The site on this bacterial cupin type-2 domain-containing protein posed a problem of mixed chemistry. Built largely from loops, it set glycines, which offer a partner little but backbone, among aromatic rings and acidic side chains. The binder was a nanobody, numbered here sequentially along its chain. All complexes were modeled, and the binding outcomes drawn from them were predictions rather than measurements.

Target sequence: MIVRQAEVVPFDFYGLEIRDYTARQEGSSSVAEIIVPGGAGHPEAWSKRSDKYYYLISGQILFNIDGDPITLNAGDLCVIKKGQHFSYSNNSVEPARMILVHTPSFDLESEVIMEYKA

Starting nanobody: QVQLAESGGGLVQAGGSLRLSCAASGRLSSGGNMGWFRQAPGKERDFVAGIWISTGTTYYADSVKGRFTITRDNYKNTLYLQMDSLKPEDTAVYYCKGYTLDEEYKRVDAVWGQGTLVTVSS

A model of the two together, with the target as the first chain:
């Protein structure tokens, strides 16, 4: 089975452009493409269910994983285990492009976005 | 419905300073960011500066690092942009952006302000 990029409608999540290639499939894993415009990023979050694999195709992304800052460069893989808190940002003007794999497959109800009272 | 209202734009000479404000009329997602963007005449809208609401961590476009400072007043629910050492290249309409989260449906929506014009004369 082939999923063509042109057939995947992107959606916006905190400024990220996300194409979920496996949104209409049952399976053990989920695969998405993420475009991170300059100045965009992902809020602090964690998963009750899935490990996340971020492969950076182009650009540069600053991740924070359980409080530790880590720079991801093109060709690198970042692994976020279930339960780990993460965030990331693109601090350049150039967009970044990543592939995201969830295993087990993505489940929206299992995702926790951190909301803090300041 | 959350609204963002920018203020503080105007005409200033090169080397001068301005402080922009962005007041939010309701609750923004505390797990998200707020940011400033600008659109110069004939250009696309570009990122300027952002702040993570939960941590206060800031980040800047390279073109403004060291000259601009983003801050947020949690009690007033207001975002600020202090712009120092202004250059003619900083002339643009400046926009504030934030996000709302519908926790029940996990729906995230961007919220934009109306924009405030900054003109830097040489």
């Amino acid at each position: 089975m082939i999923v063509r990029q042109a057939e995947v409608v992107p959606f916006d999540f905190y400024g990220l452009e996300i194409r979920d290639y496996t949104a209409r499939q049952e399976g053990s894993s989920s695969v998405a493409e993420i475009i991170v415009p300059g100045g965009a990023g992902h809020p602090e979050a964690w998963s009750k269910r899935s490990d996340k694999y971020y492969y950076l195709i182009s650009g540069q992304i600053l991740f924070n994983i359980d409080g530790d800052p880590i720079t991801l460069n093109a060709g690198d893989l970042c692994v976020i285990k279930k339960g780990q808190h993460f965030s990331y940002s693109n601090n350049s003007v150039e967009p970044a492009r990543m592939i995201l794999v969830h295993t087990p497959s993505f489940d929206l109800e299992s995702e926790v976005i951190m909301e803090y009272k300041a | 419905q959350v609204q963002l209202a920018e203020s503080g734009g105007g005409l200033v000479q090169a080397g001068g300073s301005l402080r922009l404000s962005c007041a939010a009329s309701g609750r923004l997602s505390s797990g998200g960011n707020m940011g400033w963007f600008r659109q110069a005449p004939g250009k696309e809208r570009d990122f300027v500066a952002g702040i993570w609401i939960s941590t206060g961590t800031t980040y800047y476009a390279d073109s403004v690092k060291g000259r601009f400072t983003i801050t947020r007043d949690n009690y007033k629910n207001t975002l600020y942009l202090q712009m120092d050492s202004l250059k003619p290249e900083d002339t643009a309409v400046y926009y504030c952006k934030g996000y709302t989260l519908d926790e029940e449906y996990k729906r995230v929506d961007a919220v934009w302000g109306q924009g405030t014009l900054v003109t830097v004369s040489s």

Each step applied one or more swaps to the template, the best design up to that point. Residues belong to the binder unless assigned to the target.

In the first step, the predicted consequence of Trp52Phe was weakened binding. The CDR2 tryptophan had rested against target Gly41, His42, Pro43 and Ser89. The variant could not be placed reliably, but a smaller ring would plausibly cover less of this stretch.

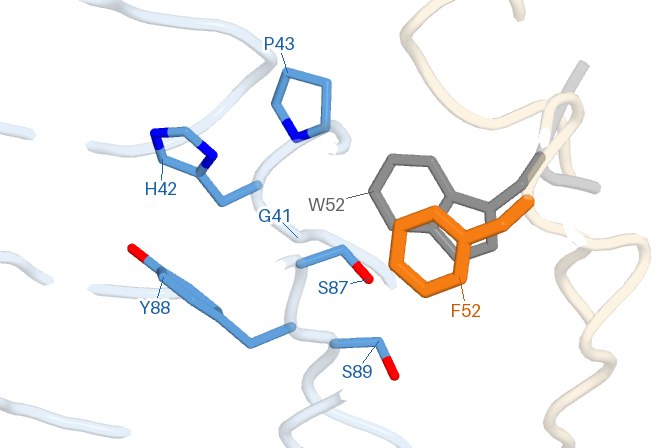
Trp52Phe beside target Gly41, His42, Pro43 and Ser89, with the old side chain gray, the new one orange and target residues blue. The close-ups each come from a single predicted structure, whose polar contacts are dashed; the text goes by what most predictions agree on, which may be fewer bonds.

Asp109Ile was examined next, and the predicted result was a loss relative to the template. This CDR3 aspartate had made no persistent contact with the target, so the contacts did not explain the loss, and the variant's position was uncertain.

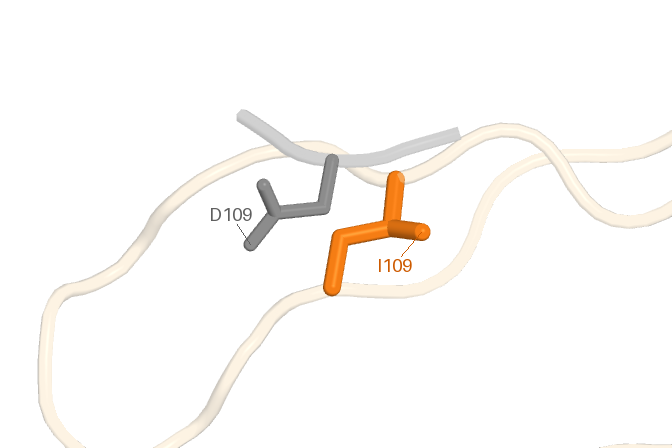
Asp109Ile, with no target residue near enough to be drawn.

Ser30Glu with Tyr105Phe registered as a predicted regression. In CDR1, Ser30 had hydrogen-bonded to target Glu115 and to the backbone of target Tyr116, whereas Tyr105 only grazed target Leu108. No dependable complex emerged. A longer, acidic side chain may have suited this spot poorly, though the swaps were not separated.

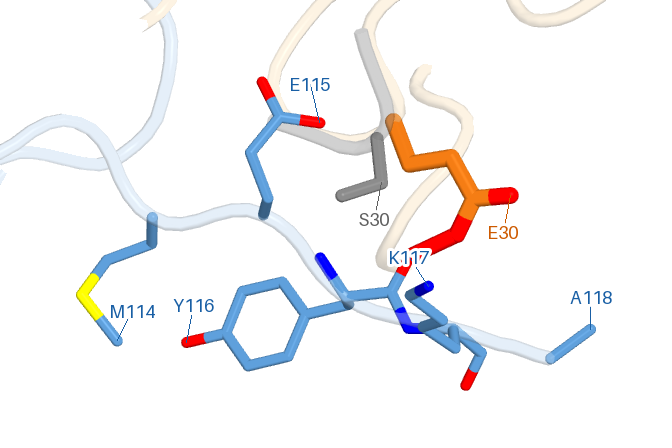
Ser30Glu near target Glu115 and Tyr116.

Combining Trp52Phe with Tyr99Arg weakened predicted binding and left the pose unresolved. Tyr99, in CDR3, had lain against target Tyr14 and hydrogen-bonded to the backbone of target Tyr14 and Gly15. Since Phe52 had already fared poorly alone, the arginine's share was unknown.

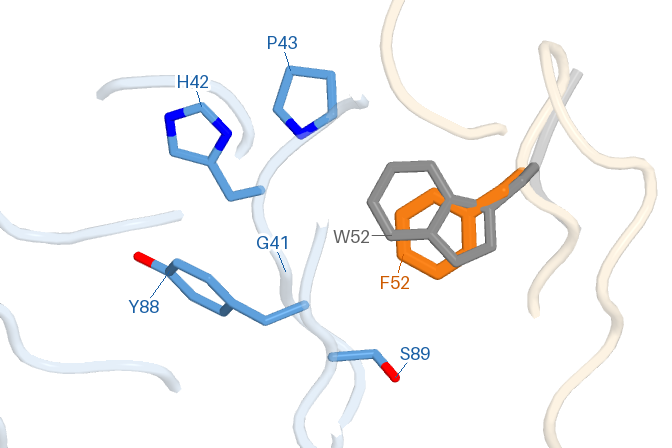
Trp52Phe, overlaid on the template's pose, beside target His42, Pro43 and Ser89.

For Tyr59Asn, Leu101Thr and Val108Ala together, the models returned a loss in binding. Tyr59 had hydrogen-bonded to the backbone of target Gly39 and packed against that residue and target Asn91. Leu101 had met target Ile113 and Glu115, and Val108 target Phe13 and Tyr14. All three replacements removed nonpolar surface, which may explain why no clear pose formed.

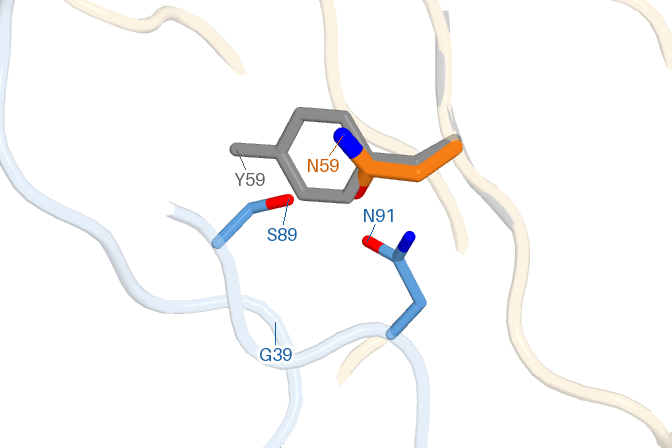
Tyr59Asn, overlaid on the template's pose, near target Gly39, Ser89 and Asn91.

Ser29Ile with Gly32Ala was predicted to fall behind the template. Ser29 had hydrogen-bonded to target Tyr14 and Glu115, while Gly32 brushed target Tyr14 and Pro43. Isoleucine has no polar side-chain group and alanine restricts the backbone, so either might have unsettled the complex, whose geometry became uncertain.

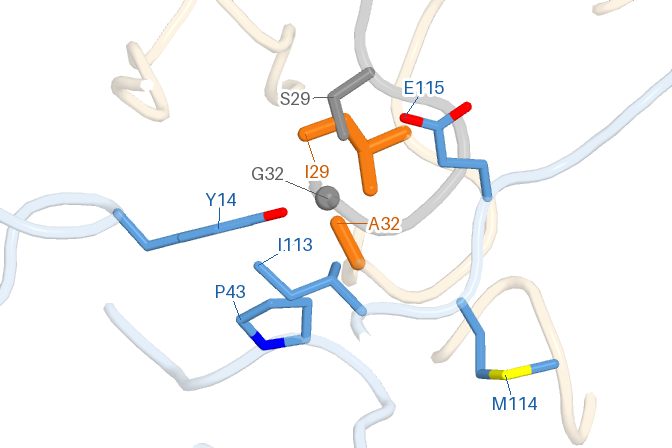
Ser29Ile and Gly32Ala near target Tyr14, Pro43 and Glu115.

The computed consequence of Lys106Gly was weaker binding. The lysine had leaned on target Leu108 and hydrogen-bonded to its backbone. Glycine removed the side chain and may have loosened CDR3, although the variant gave no trustworthy structure to confirm this.

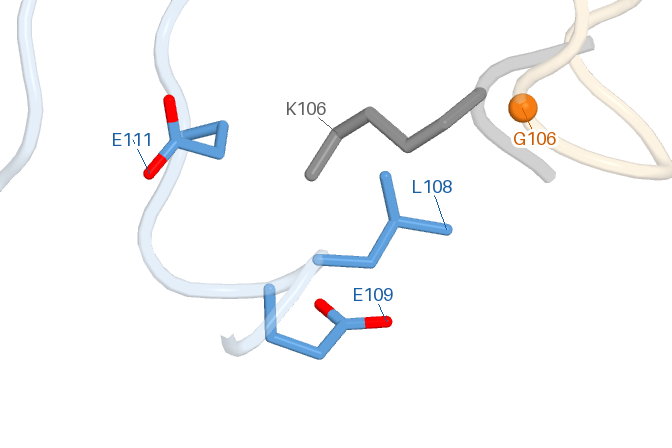
Lys106Gly, overlaid on the template's pose, near target Leu108, Glu109 and Glu111.

When Tyr99Met and Val108Ile were examined together, the prediction was a loss, without a settled pose. Both original residues had packed against target Tyr14. The replacements were hydrophobic, but methionine lacked the ring and hydroxyl and isoleucine added bulk, suggesting that nonpolar character alone was insufficient.

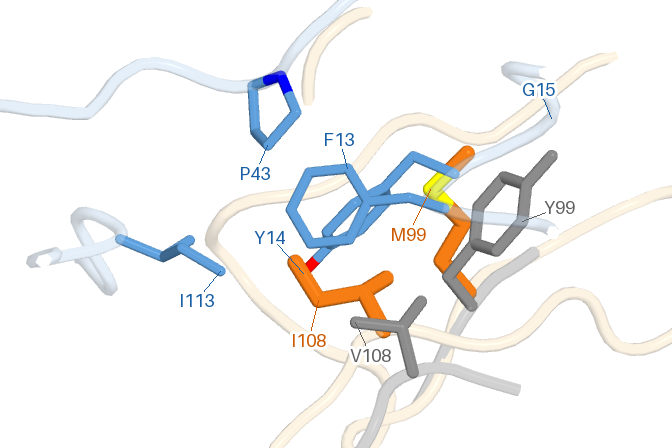
Val108Ile and Tyr99Met, overlaid on the template's pose, near target Phe13, Tyr14 and Gly15.

Ser30Phe marked a regression in predicted binding. A large ring replaced the serine that had bonded to target Glu115 and Tyr116, and the placement became doubtful. Taken with the glutamate variant, this suggested that the position called for a small hydrogen-bonding residue.

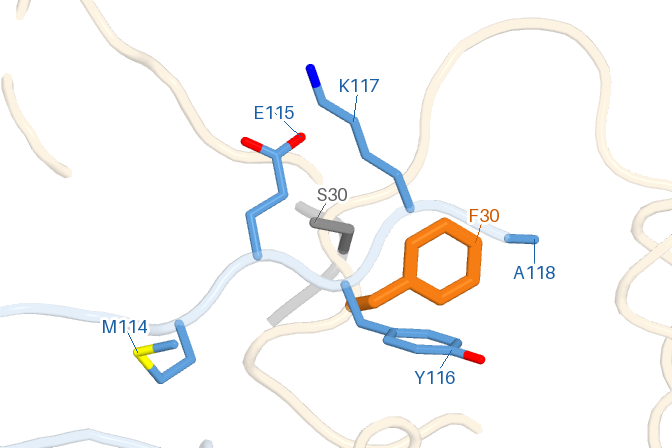
Ser30Phe near target Glu115 and Tyr116.

Together, Gly31Pro, Gly32Ile and Trp52Arg weakened modeled binding. The glycines had only skimmed the target, but their replacements would constrain CDR1, while arginine gave up the indole resting on target Gly41 to Pro43. No reliable pose was found, and no single swap could be blamed.

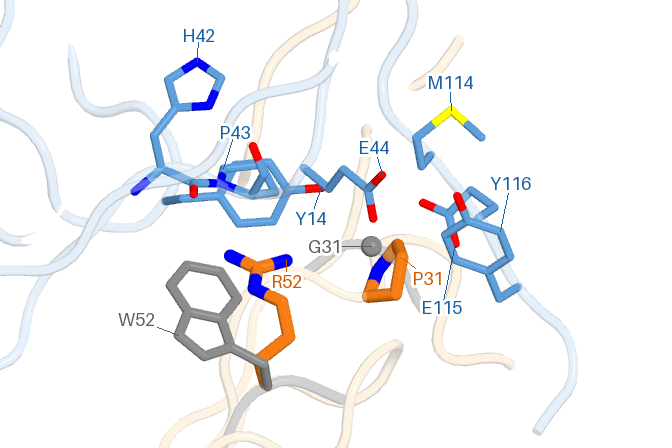
Trp52Arg and Gly31Pro, overlaid on the template's pose, near target His42, Pro43 and Glu115.

Ser54Tyr was then examined, and the predicted result was a gain over the template. The CDR2 serine had touched only target Tyr116. Tyrosine packed along target Met114, Glu115 and Tyr116, and added a backbone hydrogen bond to the last of these. Elsewhere, Phe47 gained contact with target Asn91, Tyr59 with target Ser89, and Tyr99 with target Gly15. The ring apparently reached surface that serine had left uncovered, and this variant became the template.

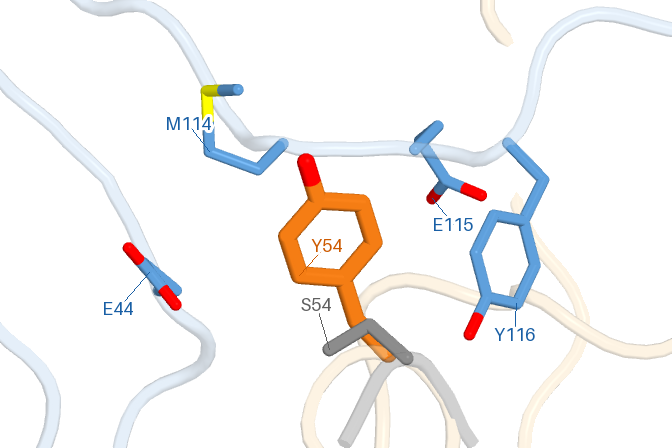
Ser54Tyr beside target Glu44, Met114, Glu115 and Tyr116.

Tyr59Lys registered as a large predicted regression. The tyrosine had spanned target Gly39, Ser89 and Asn91 while bonding to the glycine's backbone. Lysine can also donate hydrogen bonds, so the loss of a well-defined pose suggested that the rigid, flat ring mattered.

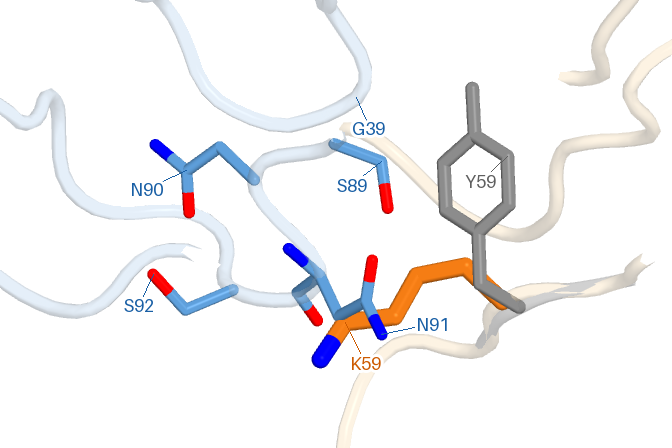
Tyr59Lys, overlaid on the template's pose, near target Gly39, Ser89 and Asn91.

The predicted consequence of Tyr99Asp with Val108Tyr was greatly weakened binding. Both template residues had packed on target Tyr14, and Tyr99 had also bonded to the adjoining backbone. Aspartate is short and normally cannot donate a side-chain hydrogen bond, and a ring at 108 may have crowded the site. The complex was too uncertain to distinguish these explanations.

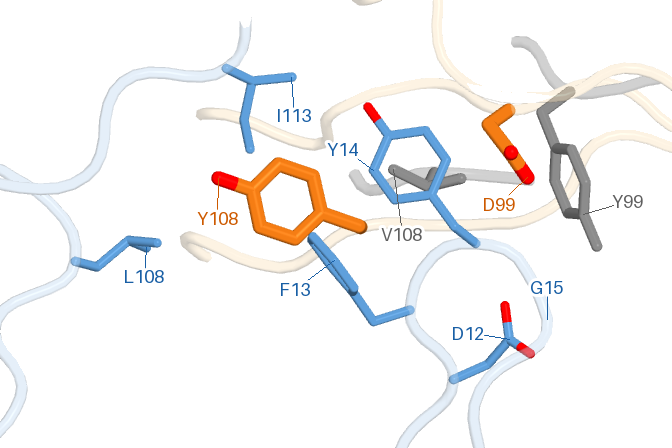
Val108Tyr and Tyr99Asp near target Phe13, Tyr14 and Gly15.

For Tyr54Ala with Tyr59Ser, the computed result was a large loss, with no dependable placement. One ring had covered target Met114 to Tyr116, and the other target Gly39, Ser89 and Asn91. Removing both presumably deprived CDR2 of support on two separate patches.

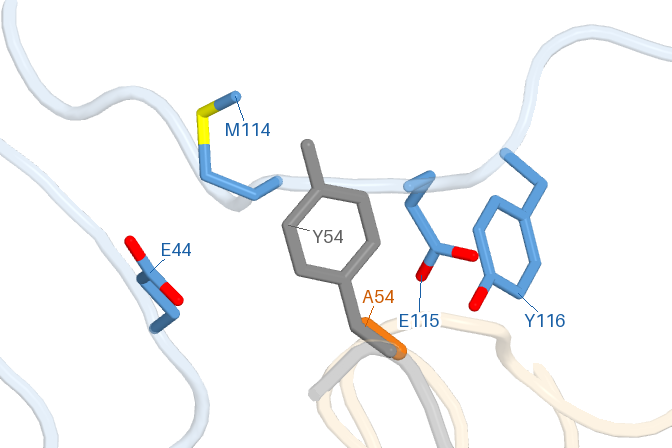
Tyr54Ala, overlaid on the template's pose, near target Met114, Glu115 and Tyr116.

Gly31Ala, Ile53Leu and Glu103Asp together brought a large predicted improvement. In the template, Gly31 had made a backbone hydrogen bond to target Glu115, and Ile53 another to target Tyr116. Ala31 and Leu53 made only glancing contacts, and position 103 had no lasting contact before or after. Ser29 and Ser30 also lost their bonds to target Glu115, while Thr55 began to pack against target Glu44. These contacts did not account for the gain. Alanine may have steadied CDR1, but no swap was isolated, and all three passed into the template.

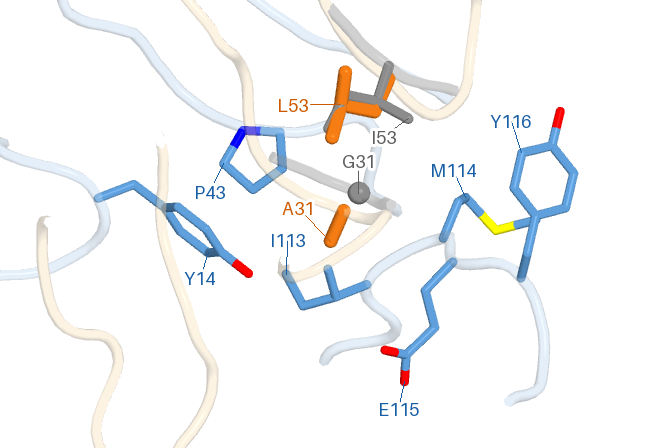
Gly31Ala and Ile53Leu near target Tyr14, Pro43, Glu115 and Tyr116.

Ala31Leu with Trp52Thr sharply weakened predicted binding and left the pose in doubt. The alanine had lightly touched target Tyr14, Pro43 and Ile113 to Glu115, where leucine may have lacked room. Threonine, like the earlier replacements at 52, could hardly match the indole's coverage of target Gly41 to Pro43.

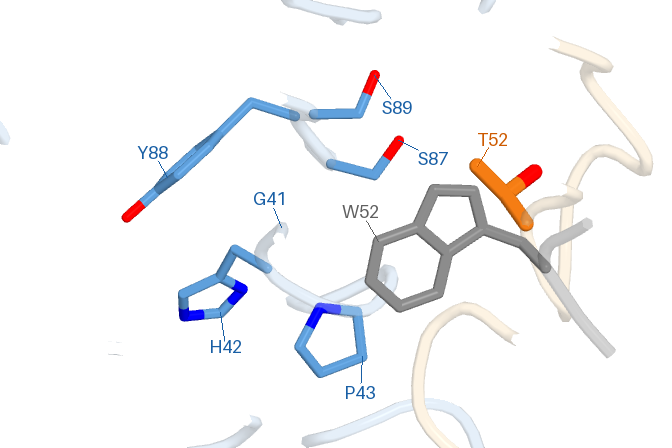
Trp52Thr beside target Gly41, His42 and Pro43.

Examination of Ser29Met gave a large predicted loss relative to the template. The serine had still packed against target Tyr14 and hydrogen-bonded to it. Methionine, like isoleucine before it, was bulkier and a poor hydrogen-bond partner, a plausible reason why no firm pose resulted.

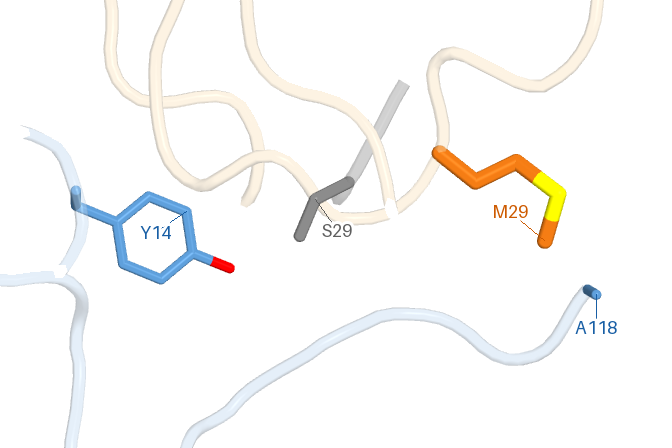
Ser29Met, overlaid on the template's pose, near target Tyr14 and Ala118.

Gly32Ile, now made alone, was a steep regression in modeled binding. The glycine had merely grazed target Tyr14, so lost contacts explained little. Although the variant's structure was uncertain, every design with a side chain here had fared worse, suggesting a need for space or for glycine's backbone freedom.

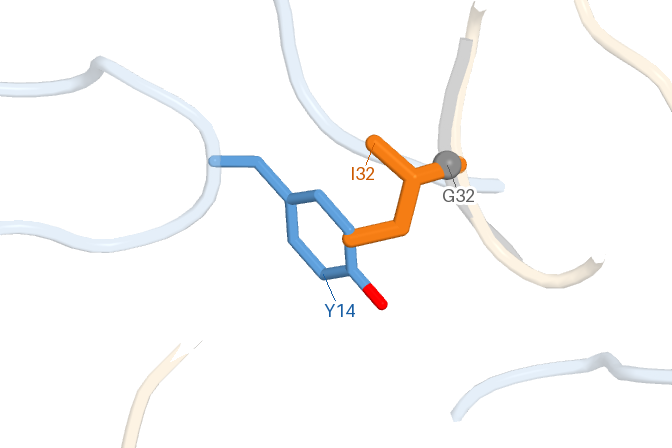
Gly32Ile, overlaid on the template's pose, near target Tyr14.

The predicted consequence of Ser29Asp with Thr57Asn was strengthened binding. Asp29 kept the hydrogen bond and packing with target Tyr14, despite lying near the like charge of target Glu115. Asn57 lightly touched target Asn64, where threonine had made no regular contact. Trp52 gained a hydrogen bond to target Ser89, and Tyr60 a backbone bond to target Asn91. A short polar residue thus seemed acceptable at 29, though neither swap could be credited separately, and both were retained.

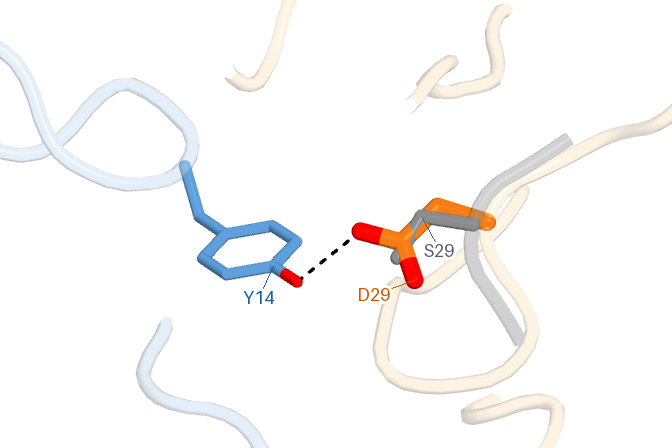
Ser29Asp beside target Tyr14.

This design was the best overall, with a confidently modeled interface and far better predicted binding than the starting nanobody. It carried Ser29Asp, Gly31Ala, Ile53Leu, Ser54Tyr, Thr57Asn and Glu103Asp.

Final nanobody: QVQLAESGGGLVQAGGSLRLSCAASGRLDSAGNMGWFRQAPGKERDFVAGIWLYTGNTYYADSVKGRFTITRDNYKNTLYLQMDSLKPEDTAVYYCKGYTLDDEYKRVDAVWGQGTLVTVSS

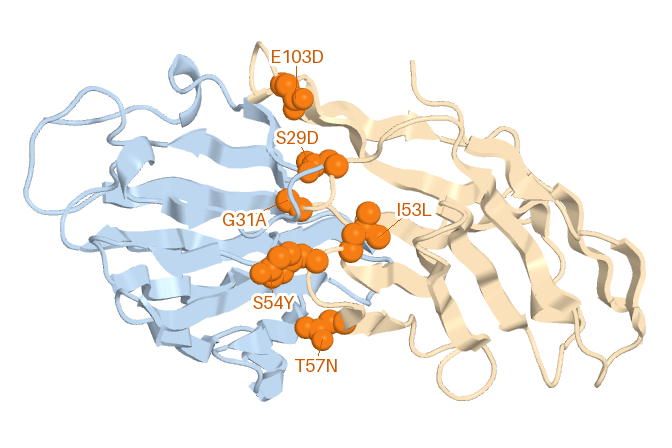
The whole final complex, with the target pale blue, the binder pale orange and side chains that differ from the start as orange spheres.

For this target, the predictions favored an interface carried by broad aromatic side chains. These were Trp52 over target Gly41 to Pro43, Tyr54 along target Glu44 and Met114 to Tyr116, and Tyr59 against target Gly39, Ser89 and Asn91, with Phe47, which was never varied, beside target Gly38 and Gly39. Tyr99 and Val108 met target Tyr14, although they were changed only in combinations. In CDR1, the models preferred small residues: a hydrogen-bonding one at 29 for target Tyr14, serine at 30 for target Tyr116, alanine at 31 as part of a joint change, and glycine at 32. They disfavored shrinking the interface rings or exchanging them for charged side chains, placing bulky hydrophobic residues in CDR1, and making the CDR3 swaps Lys106Gly or Asp109Ile. Hydrogen bonds to target Glu115 appeared dispensable, whereas every favored design kept its packing against target Tyr14, Pro43 and Tyr116.